The target is a DUF4258 domain-containing protein from the Patescibacteria group.

Target sequence: MIHFTKYAEEKFDLLNKYKVYFTREQVEDAVKLPEKTGKKNGYLTARKDGIKVIYKREGNVIKIITFFPIK

Starting antibody Fv, with heavy (HC) and light (LC) chains each numbered sequentially: VH: QVQLQQSGPRLVRPSQTLSLTCAISGDSSPGNIYNLSWIRQSPSRGLEWLGRTFLKEPNLDDYAVSVKSRITVNPDTSRNQFTLQLNSVTPEDTALYYCARTELDEDDDGEETTYWGQGTLVTVSS VL: QSALTQPASVSGSPGQSITISCTGTSSDIGDGDTVSWYQQHPDKAPKVLLYEVKKRPSGVSSRFSGSKSGNTASLTISGLQAEDQADYHCSSYDDSDAEVFGGGTKLTVL

The two are predicted to dock like this:
């Protein structure tokens, strides 16, 4: 199960103001089927299609902390 | 410049609650996402991570298995501080306690910054 | 018992290079780039020297460098100075996202 934090939910509107249009499905896909993964300072990272996602895993739950464009 | 100022008692009796405060000042970027960690240091165990919390996302709190049944962290946004409570202390909880703040930079090549408090020596003894 | 293994002490002369090792497992040091190094002078809080294995924060001398191979990370101090005499700690993150520390290394500058 994928859960967006309050901060992550607000990122959609913030990025839209800068004409960066990510969908919830794109962010979830980057975590489910990433092109590259990483581990940093107690967090997990995933990259796909110009999106970097920072998240945590707690059992069967994935908590998306933030996401932003890369490159 | 972000500064962390710690306060709390030096002596706590066994079975009581240890209470420590970490106050944050000099924050020029208050909108940034960050975590606050508690770390203690003793001669017998060295540095030991106790947990981390996010001021704005309490569901992301994370505690070391060794203390998670006894620890809570209470943020106070009106005073820009965090209060650590460790219940049912024993002499093995005697240590120098630090709080530390790590900023999470949302730039792929950004610098991650960590600030440490000055430390609070707590003795648990009869 | 420390989760990560460091030598208890190392020594060097001014101007020399020294290396401090930090050994863990495939679940911590061997998993991603999560190694940090801290310098701690007597009666002071630890100070970050390196994060993500080899990245230096602003204000940290380029004499401090880091690397890892497999499950072992290394801190190298070149051009050793008297002020480098301190305790040095490594850390990483385990499978539970807990920060885990080495036992610390006392560096003596002779």
């Amino acid at each position: 199960m994928i859960h967006f934090t309050k901060y992550a939910e607000e990122k959609f509107d913030l990025l839209n103001k800068y004409k960066v249009y990510f969908t919830r499905e794109q962010v979830e896909d980057a975590v489910k089927l990433p092109e590259k993964t990483g581990k940093k300072n107690g967090y997990l990272t995933a990259r796909k299609d110009g999106i970097k996602v920072i998240y945590k895993r707690e059992g069967n739950v994935i908590k998306i902390i933030t996401f932003f464009p890369i490159k | 410049q972000v500064q962390l100022q710690q306060s709390g008692p030096r002596l706590v009796r066994p079975s009581q609650t240890l209470s420590l405060t970490c106050a944050i000042s000099g924050d020029s970027s208050p909108g940034n996402i960050y975590n606050l960690s508690w770390i203690r240091q003793s001669p017998s165990r060295g540095l030991e991570w106790l947990g981390r919390t996010f001021l704005k996302e309490p569901n992301l709190d994370d505690y070391a298995v060794s203390v998670k049944s006894r620890i809570t962290v209470n943020p106070d946004t009106s005073r820009n501080q965090f209060t650590l409570q460790l219940n049912s202390v024993t002499p093995e909880d005697t240590a120098l306690y630090y709080c530390a703040r790590t900023e999470l930079d949302e730039d792929d090549d950004g610098e991650e910054t960590t600030y440490w408090g000055q430390g609070t020596l707590v003795t648990v003894s009869s | 018992q420390s989760a990560l293994t460091q030598p208890a002490s190392v020594s060097g002369s001014p101007g020399q290079s020294i290396t401090i090792s930090c050994t863990g497992t495939s679940s911590d040091i061997g998993d991603g780039d999560t190694v940090s190094w801290y310098q701690q002078h007597p009666d002071k809080a630890p100070k970050v020297l390196l994060y993500e294995v080899k990245k230096r924060p602003s204000g940290v001398s380029s004499r401090f460098s880091g690397s890892k191979s497999g499950n072992t990370a290394s801190l190298t101090i070149s051009g050793l100075q008297a002020e480098d005499q301190a305790d040095y700690h490594c850390s990483s993150y385990d499978d539970s996202d807990a920060e885990v520390f080495g036992g610390g290394t006392k560096l003596t500058v002779l």

All structures and mutation effects here are inferred from computed models of the complex, not measured.

The first trial pairs HC L60Y with LC G32Y. HC Leu60 rests against target Lys63 and Ile65, while LC Gly32 has no consistent partner. The variant ranks worse than the start, which remains the reference, the best design so far. It cannot be placed reliably on the target, so the cause is unclear, though either tyrosine may be too bulky.

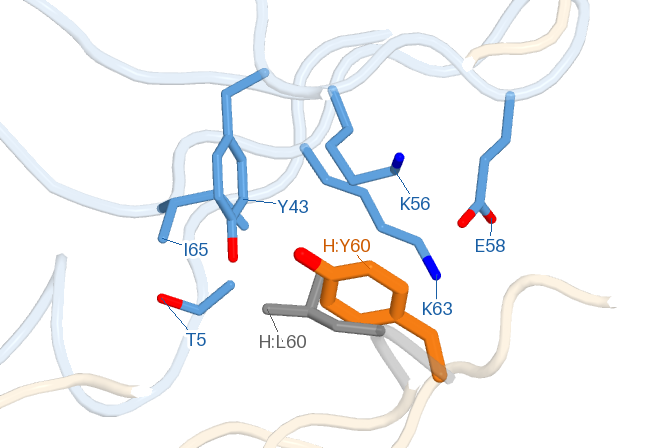
HC L60Y, with the old side chain in gray, the new one in orange, and target residues including Lys63 and Ile65 in blue. The close-ups each come from a single predicted structure, whose polar contacts are dashed; the text follows the consensus of the predictions, so the two can differ.

Trial 2, LC D31S, replaces an aspartate that lies against target Lys39 and forms a salt bridge with it. The mutation is predicted to be neutral and is not kept. Serine hydrogen-bonds to the same lysine, and LC Asp95 picks up the salt bridge, which may compensate.

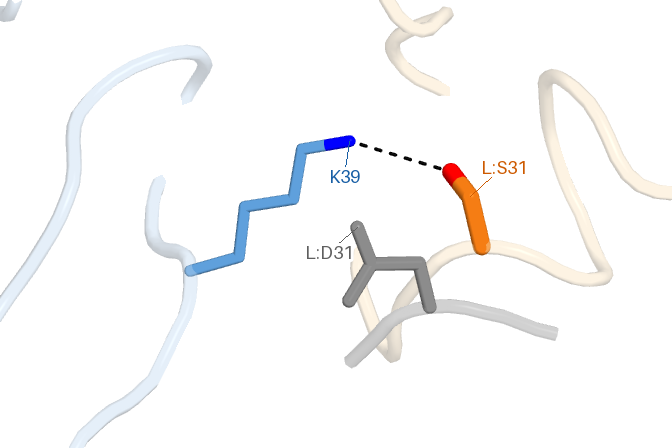
LC D31S beside target Lys39.

LC D31G, in trial 3, removes that salt-bridging side chain altogether. Predicted affinity again stays about level, and the reference stands. Glycine only grazes target Lys39, suggesting that this particular charge pair contributes little.

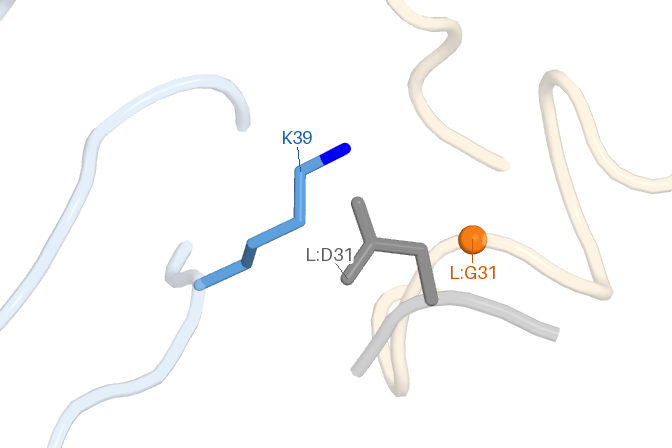
LC D31G, shown with target Lys39.

Trial 4 makes HC L104Y in CDR-H3, where the leucine nestles against target Tyr43 and Ile54. This variant is expected to be a much weaker binder. No dependable arrangement of the complex emerges; plausibly, a space that suits leucine cannot take a longer, rigid ring with a polar tip.

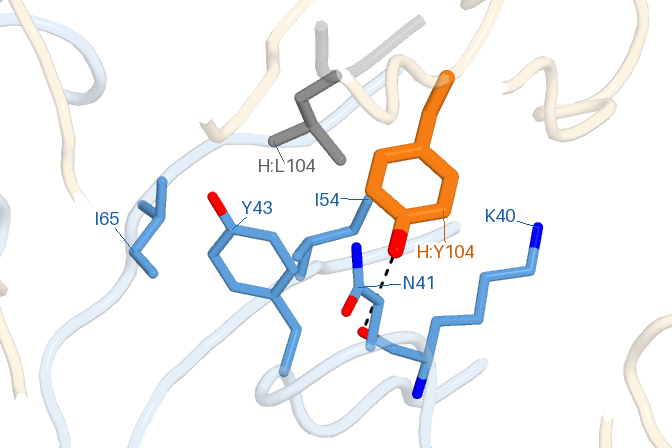
HC L104Y among target residues including Asn41, Tyr43 and Ile54.

Trial 5 combines HC F54K and LC S27D. HC Phe54 leans on target Tyr43, and LC Ser27 hydrogen-bonds through its backbone to target Lys39. The result is a large predicted loss, with no trustworthy placement to inspect. Putting a charge where a hydrophobic ring sat could be costly, but the two mutations cannot be separated.

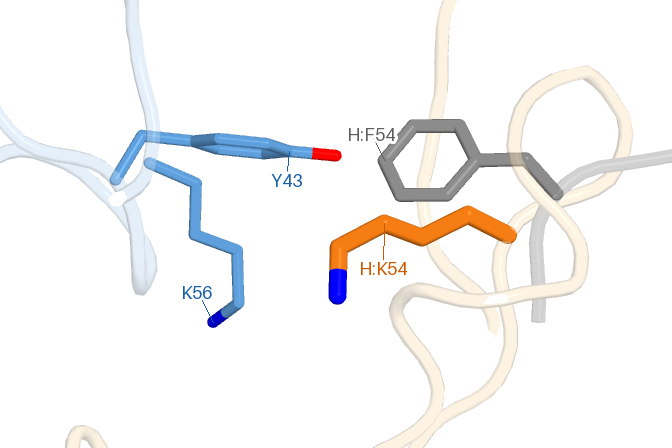
HC F54K near target Tyr43 and Lys56.

In trial 6, LC D31I and LC D94K alter two partners of target Lys39, the first held by a salt bridge and the second by a backbone hydrogen bond. The pair is predicted to be strongly deleterious, and the binding geometry becomes uncertain. Since LC Asp31 is dispensable in trials 2 and 3, likelier causes are isoleucine's branched bulk or repulsion between the new lysine and the target's.

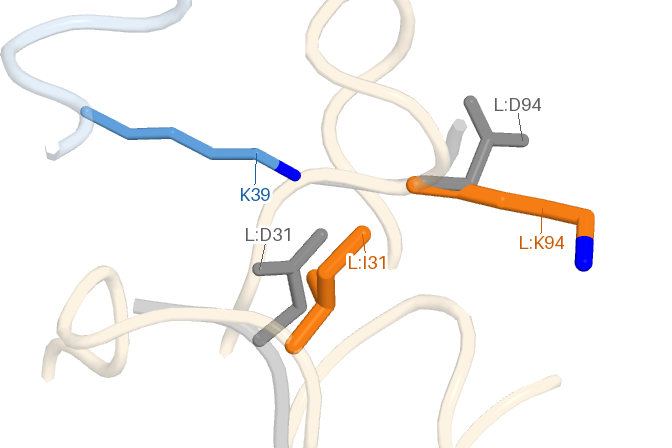
LC D31I and LC D94K around target Lys39.

Trial 7 is LC Y93W, in CDR-L3. The tyrosine covers target Asn41 and Gly42 and makes a backbone hydrogen bond to target Lys39. The mutation is expected to enhance affinity, and the variant becomes the reference. Tryptophan covers the same two residues, although the backbone bonds from LC positions 93 and 94 to the lysine disappear. Meanwhile HC Arg52 gains hydrogen bonds to target Tyr43 and the target Asn41 backbone. Glycine leaves a loop's backbone exposed, and the broader ring may fit that surface better.

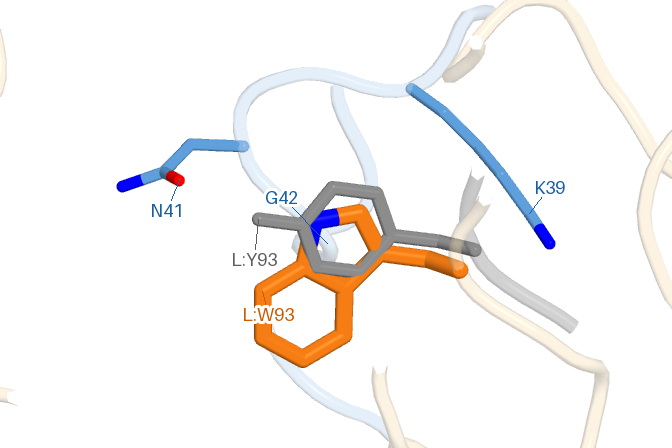
LC Y93W with target Lys39, Asn41 and Gly42.

Trial 8 introduces LC D97Y. In the new reference, this aspartate only brushes target Gly42, Lys56 and Arg57. A large predicted gain follows, and the mutation is carried forward. Tyrosine lies against target Tyr43, Lys56 and Arg57 and hydrogen-bonds to the arginine's backbone. The long stems of lysine and arginine offer surface to a ring, which probably explains why it suits this basic patch better than a short acid does.

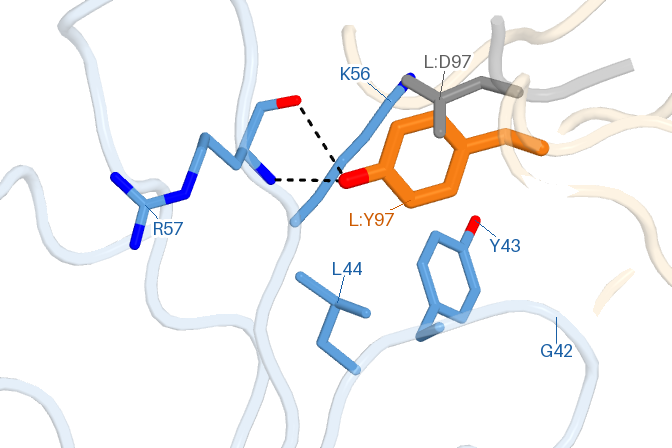
LC D97Y beside target residues including Tyr43, Lys56 and Arg57.

Trial 9 joins HC D108N to LC Y97F. HC Asp108 forms a salt bridge with target Arg47 and touches target Ile70, while LC Tyr97 makes the contacts just described. The combination ranks far worse. The asparagine has no lasting contact, and the phenylalanine, lacking a hydroxyl, shifts to target Lys39 and Leu44. Losing the salt bridge, the bond to the target's backbone, or both could be responsible.

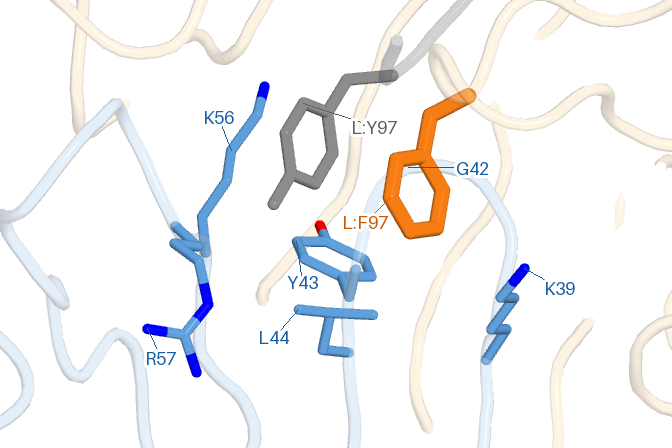
LC Y97F with target residues including Lys39, Leu44, Lys56 and Arg57.

HC F54I and HC D107S come together in trial 10. The phenylalanine sits against target Tyr43, and the aspartate skims target Phe68. The pair is predicted to be beneficial, and both mutations enter the reference. Each new residue keeps much the same contact, but HC Leu55 now meets target Thr5 and Tyr7, and HC Asn35 moves its hydrogen bond from target Asn41 to target Tyr43. A smaller hydrophobic side chain may let CDR-H2 settle closer, though neither mutation is tested alone.

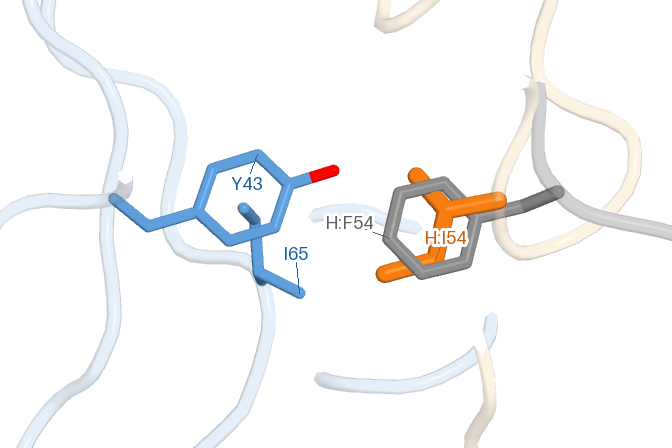
HC F54I near target Tyr43 and Ile65.

Trial 11 applies HC I54F and LC Y97G. The isoleucine contacts target Tyr43; the tyrosine now lies along target Lys56, still bonded to the target Arg57 backbone. Together the mutations are expected to reduce affinity sharply. Phenylalanine retains the isoleucine's partner, but glycine scarcely reaches target Gly42, and HC Leu55 loses its recent contacts. Both reversing the HC change and deleting the LC ring may contribute.

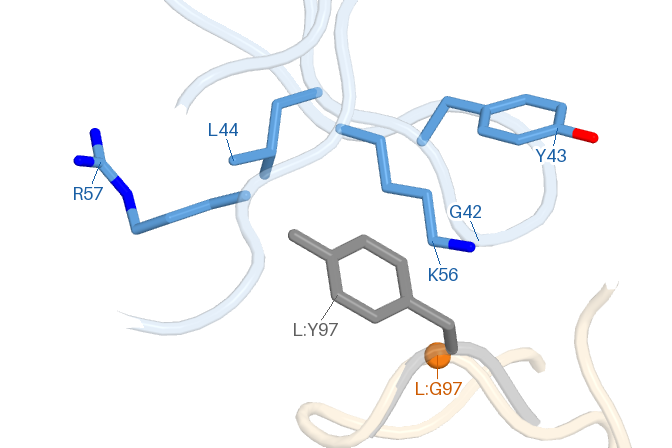
LC Y97G among target residues including Gly42, Lys56 and Arg57.

Trial 12 tests HC R52L with HC L104Q. The arginine hydrogen-bonds to target Tyr43 and the target Asn41 backbone, and the leucine touches target Asn41 and Ile54. The predicted loss is large. HC Leu52 hardly reaches the target, while HC Gln104 meets target Lys40 and hydrogen-bonds to target Tyr43. That new bond apparently cannot make up for the arginine's network, the leucine's hydrophobic contact, or both.

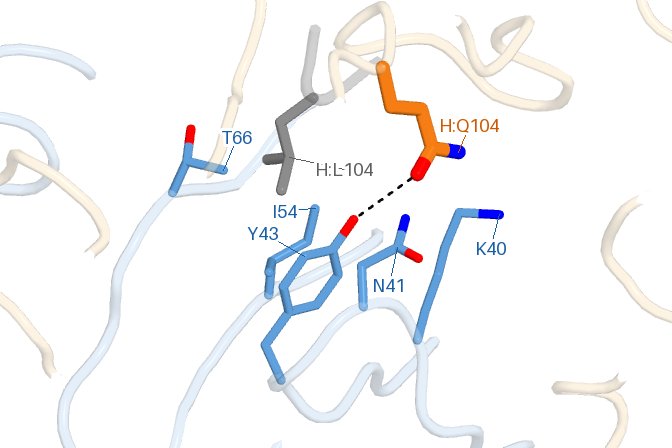
HC L104Q with target residues including Lys40, Asn41, Tyr43 and Ile54.

In trial 13, LC Y97D alone restores the starting residue in place of the tyrosine that contacts target Lys56 and Arg57. The variant is expected to be a weaker binder. Aspartate makes only glancing contact there, supporting the idea that reach and packing matter more at this position than complementary charge.

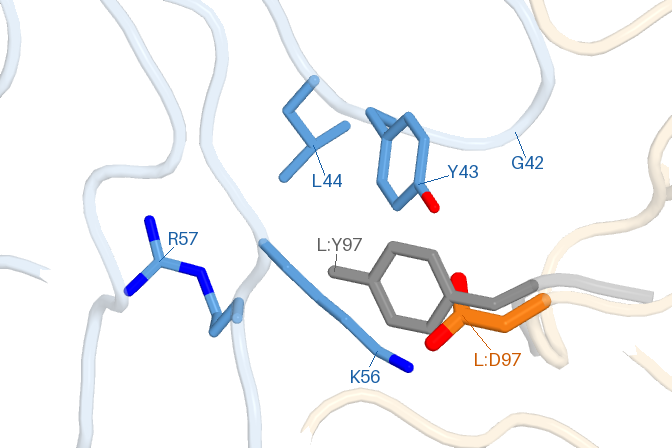
LC Y97D near target residues including Gly42, Lys56 and Arg57.

Trial 14 couples HC I54V, at the contact with target Tyr43, to LC Y97N, at the contact with target Lys56 and Arg57. It ranks far worse than the reference. Both new side chains fall almost out of touch with those partners, and HC Leu55 leaves target Thr5 and Tyr7. Each may simply be too short, but their shares of the effect are unknown.

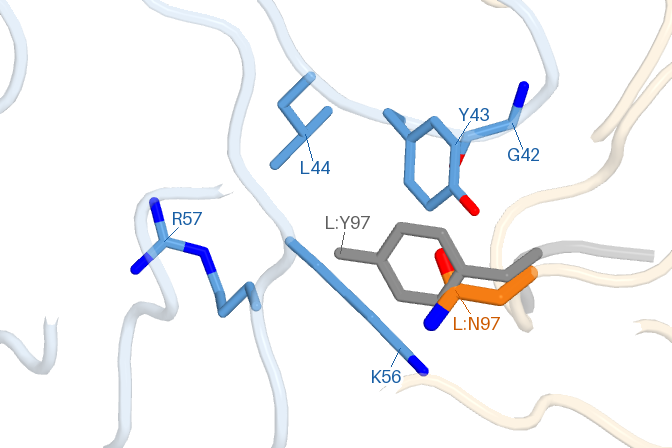
LC Y97N beside target residues including Tyr43, Lys56 and Arg57.

Trial 15 repeats LC D31S on the current reference, where the aspartate still pairs with target Lys39. Affinity is expected to be essentially unchanged, so the aspartate stays. As before, serine supplies a hydrogen bond and LC Asp95 takes over the salt bridge, a likely compensation in both backgrounds.

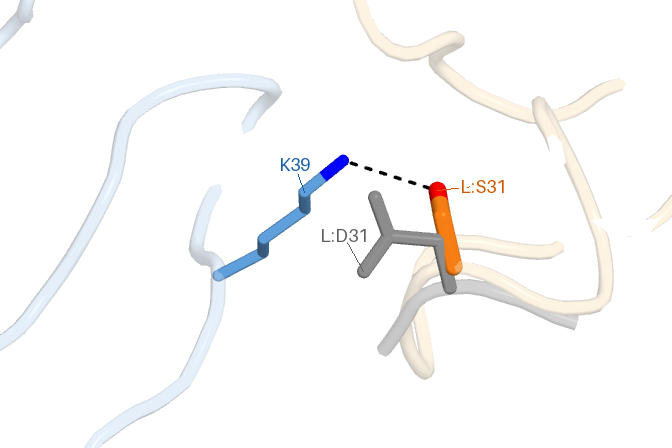
LC D31S next to target Lys39.

Trial 16, LC Y97L, puts an aliphatic side chain in place of the ring that lies on target Lys56 and bonds to the target Arg57 backbone. It is predicted to be deleterious. Leucine contacts target Gly42 and Lys56 but cannot make that hydrogen bond, and HC Ile54 and HC Leu55 lose their packing. Hydrophobic contact alone seems insufficient here.

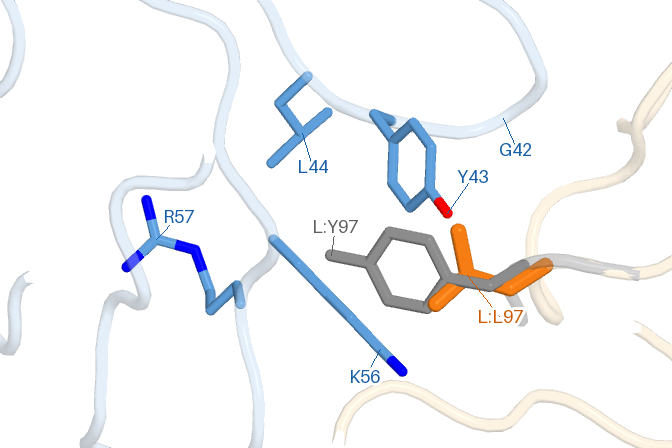
LC Y97L with target residues including Gly42, Lys56 and Arg57.

The best design overall is the reference from trial 10, carrying HC F54I, HC D107S, LC Y93W and LC D97Y. Its interface is modelled with confidence, and it is expected to be a much stronger binder than the start.

Final sequence: VH: QVQLQQSGPRLVRPSQTLSLTCAISGDSSPGNIYNLSWIRQSPSRGLEWLGRTILKEPNLDDYAVSVKSRITVNPDTSRNQFTLQLNSVTPEDTALYYCARTELDESDDGEETTYWGQGTLVTVSS VL: QSALTQPASVSGSPGQSITISCTGTSSDIGDGDTVSWYQQHPDKAPKVLLYEVKKRPSGVSSRFSGSKSGNTASLTISGLQAEDQADYHCSSWDDSYAEVFGGGTKLTVL

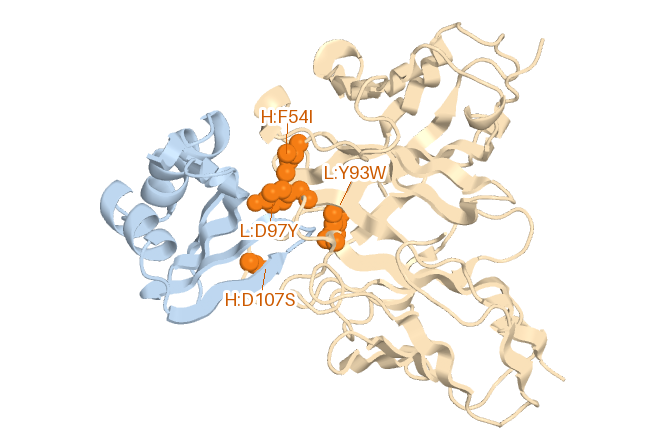
The final complex, with the target in pale blue, the binder in pale orange, and side chains that differ from the start as orange spheres.

Against this target, the predictions most clearly favor two aromatic residues in CDR-L3. Tryptophan at LC 93 covers target Asn41 and Gly42, and tyrosine at LC 97 combines packing on target Lys56 with a hydrogen bond to the target Arg57 backbone. They also favor medium-sized hydrophobic residues at HC 54, 60 and 104, facing target Tyr43, Ile65 and Ile54 respectively, along with arginine at HC 52 to bond with target Asn41 and Tyr43, and an acid at HC 108 opposite target Arg47. Most of that HC evidence comes from paired mutations, so it is less certain. HC Glu106 contacts target Tyr7, Lys11, Thr66 and Phe68, but is never varied.

The predictions argue against tyrosine at HC 104, and against short or purely hydrophobic side chains at LC 97. They also give no reason to match every target lysine with an acid: LC 31 tolerates serine or glycine, and at LC 97 a ring that both packs and hydrogen-bonds ranks better than a negative charge.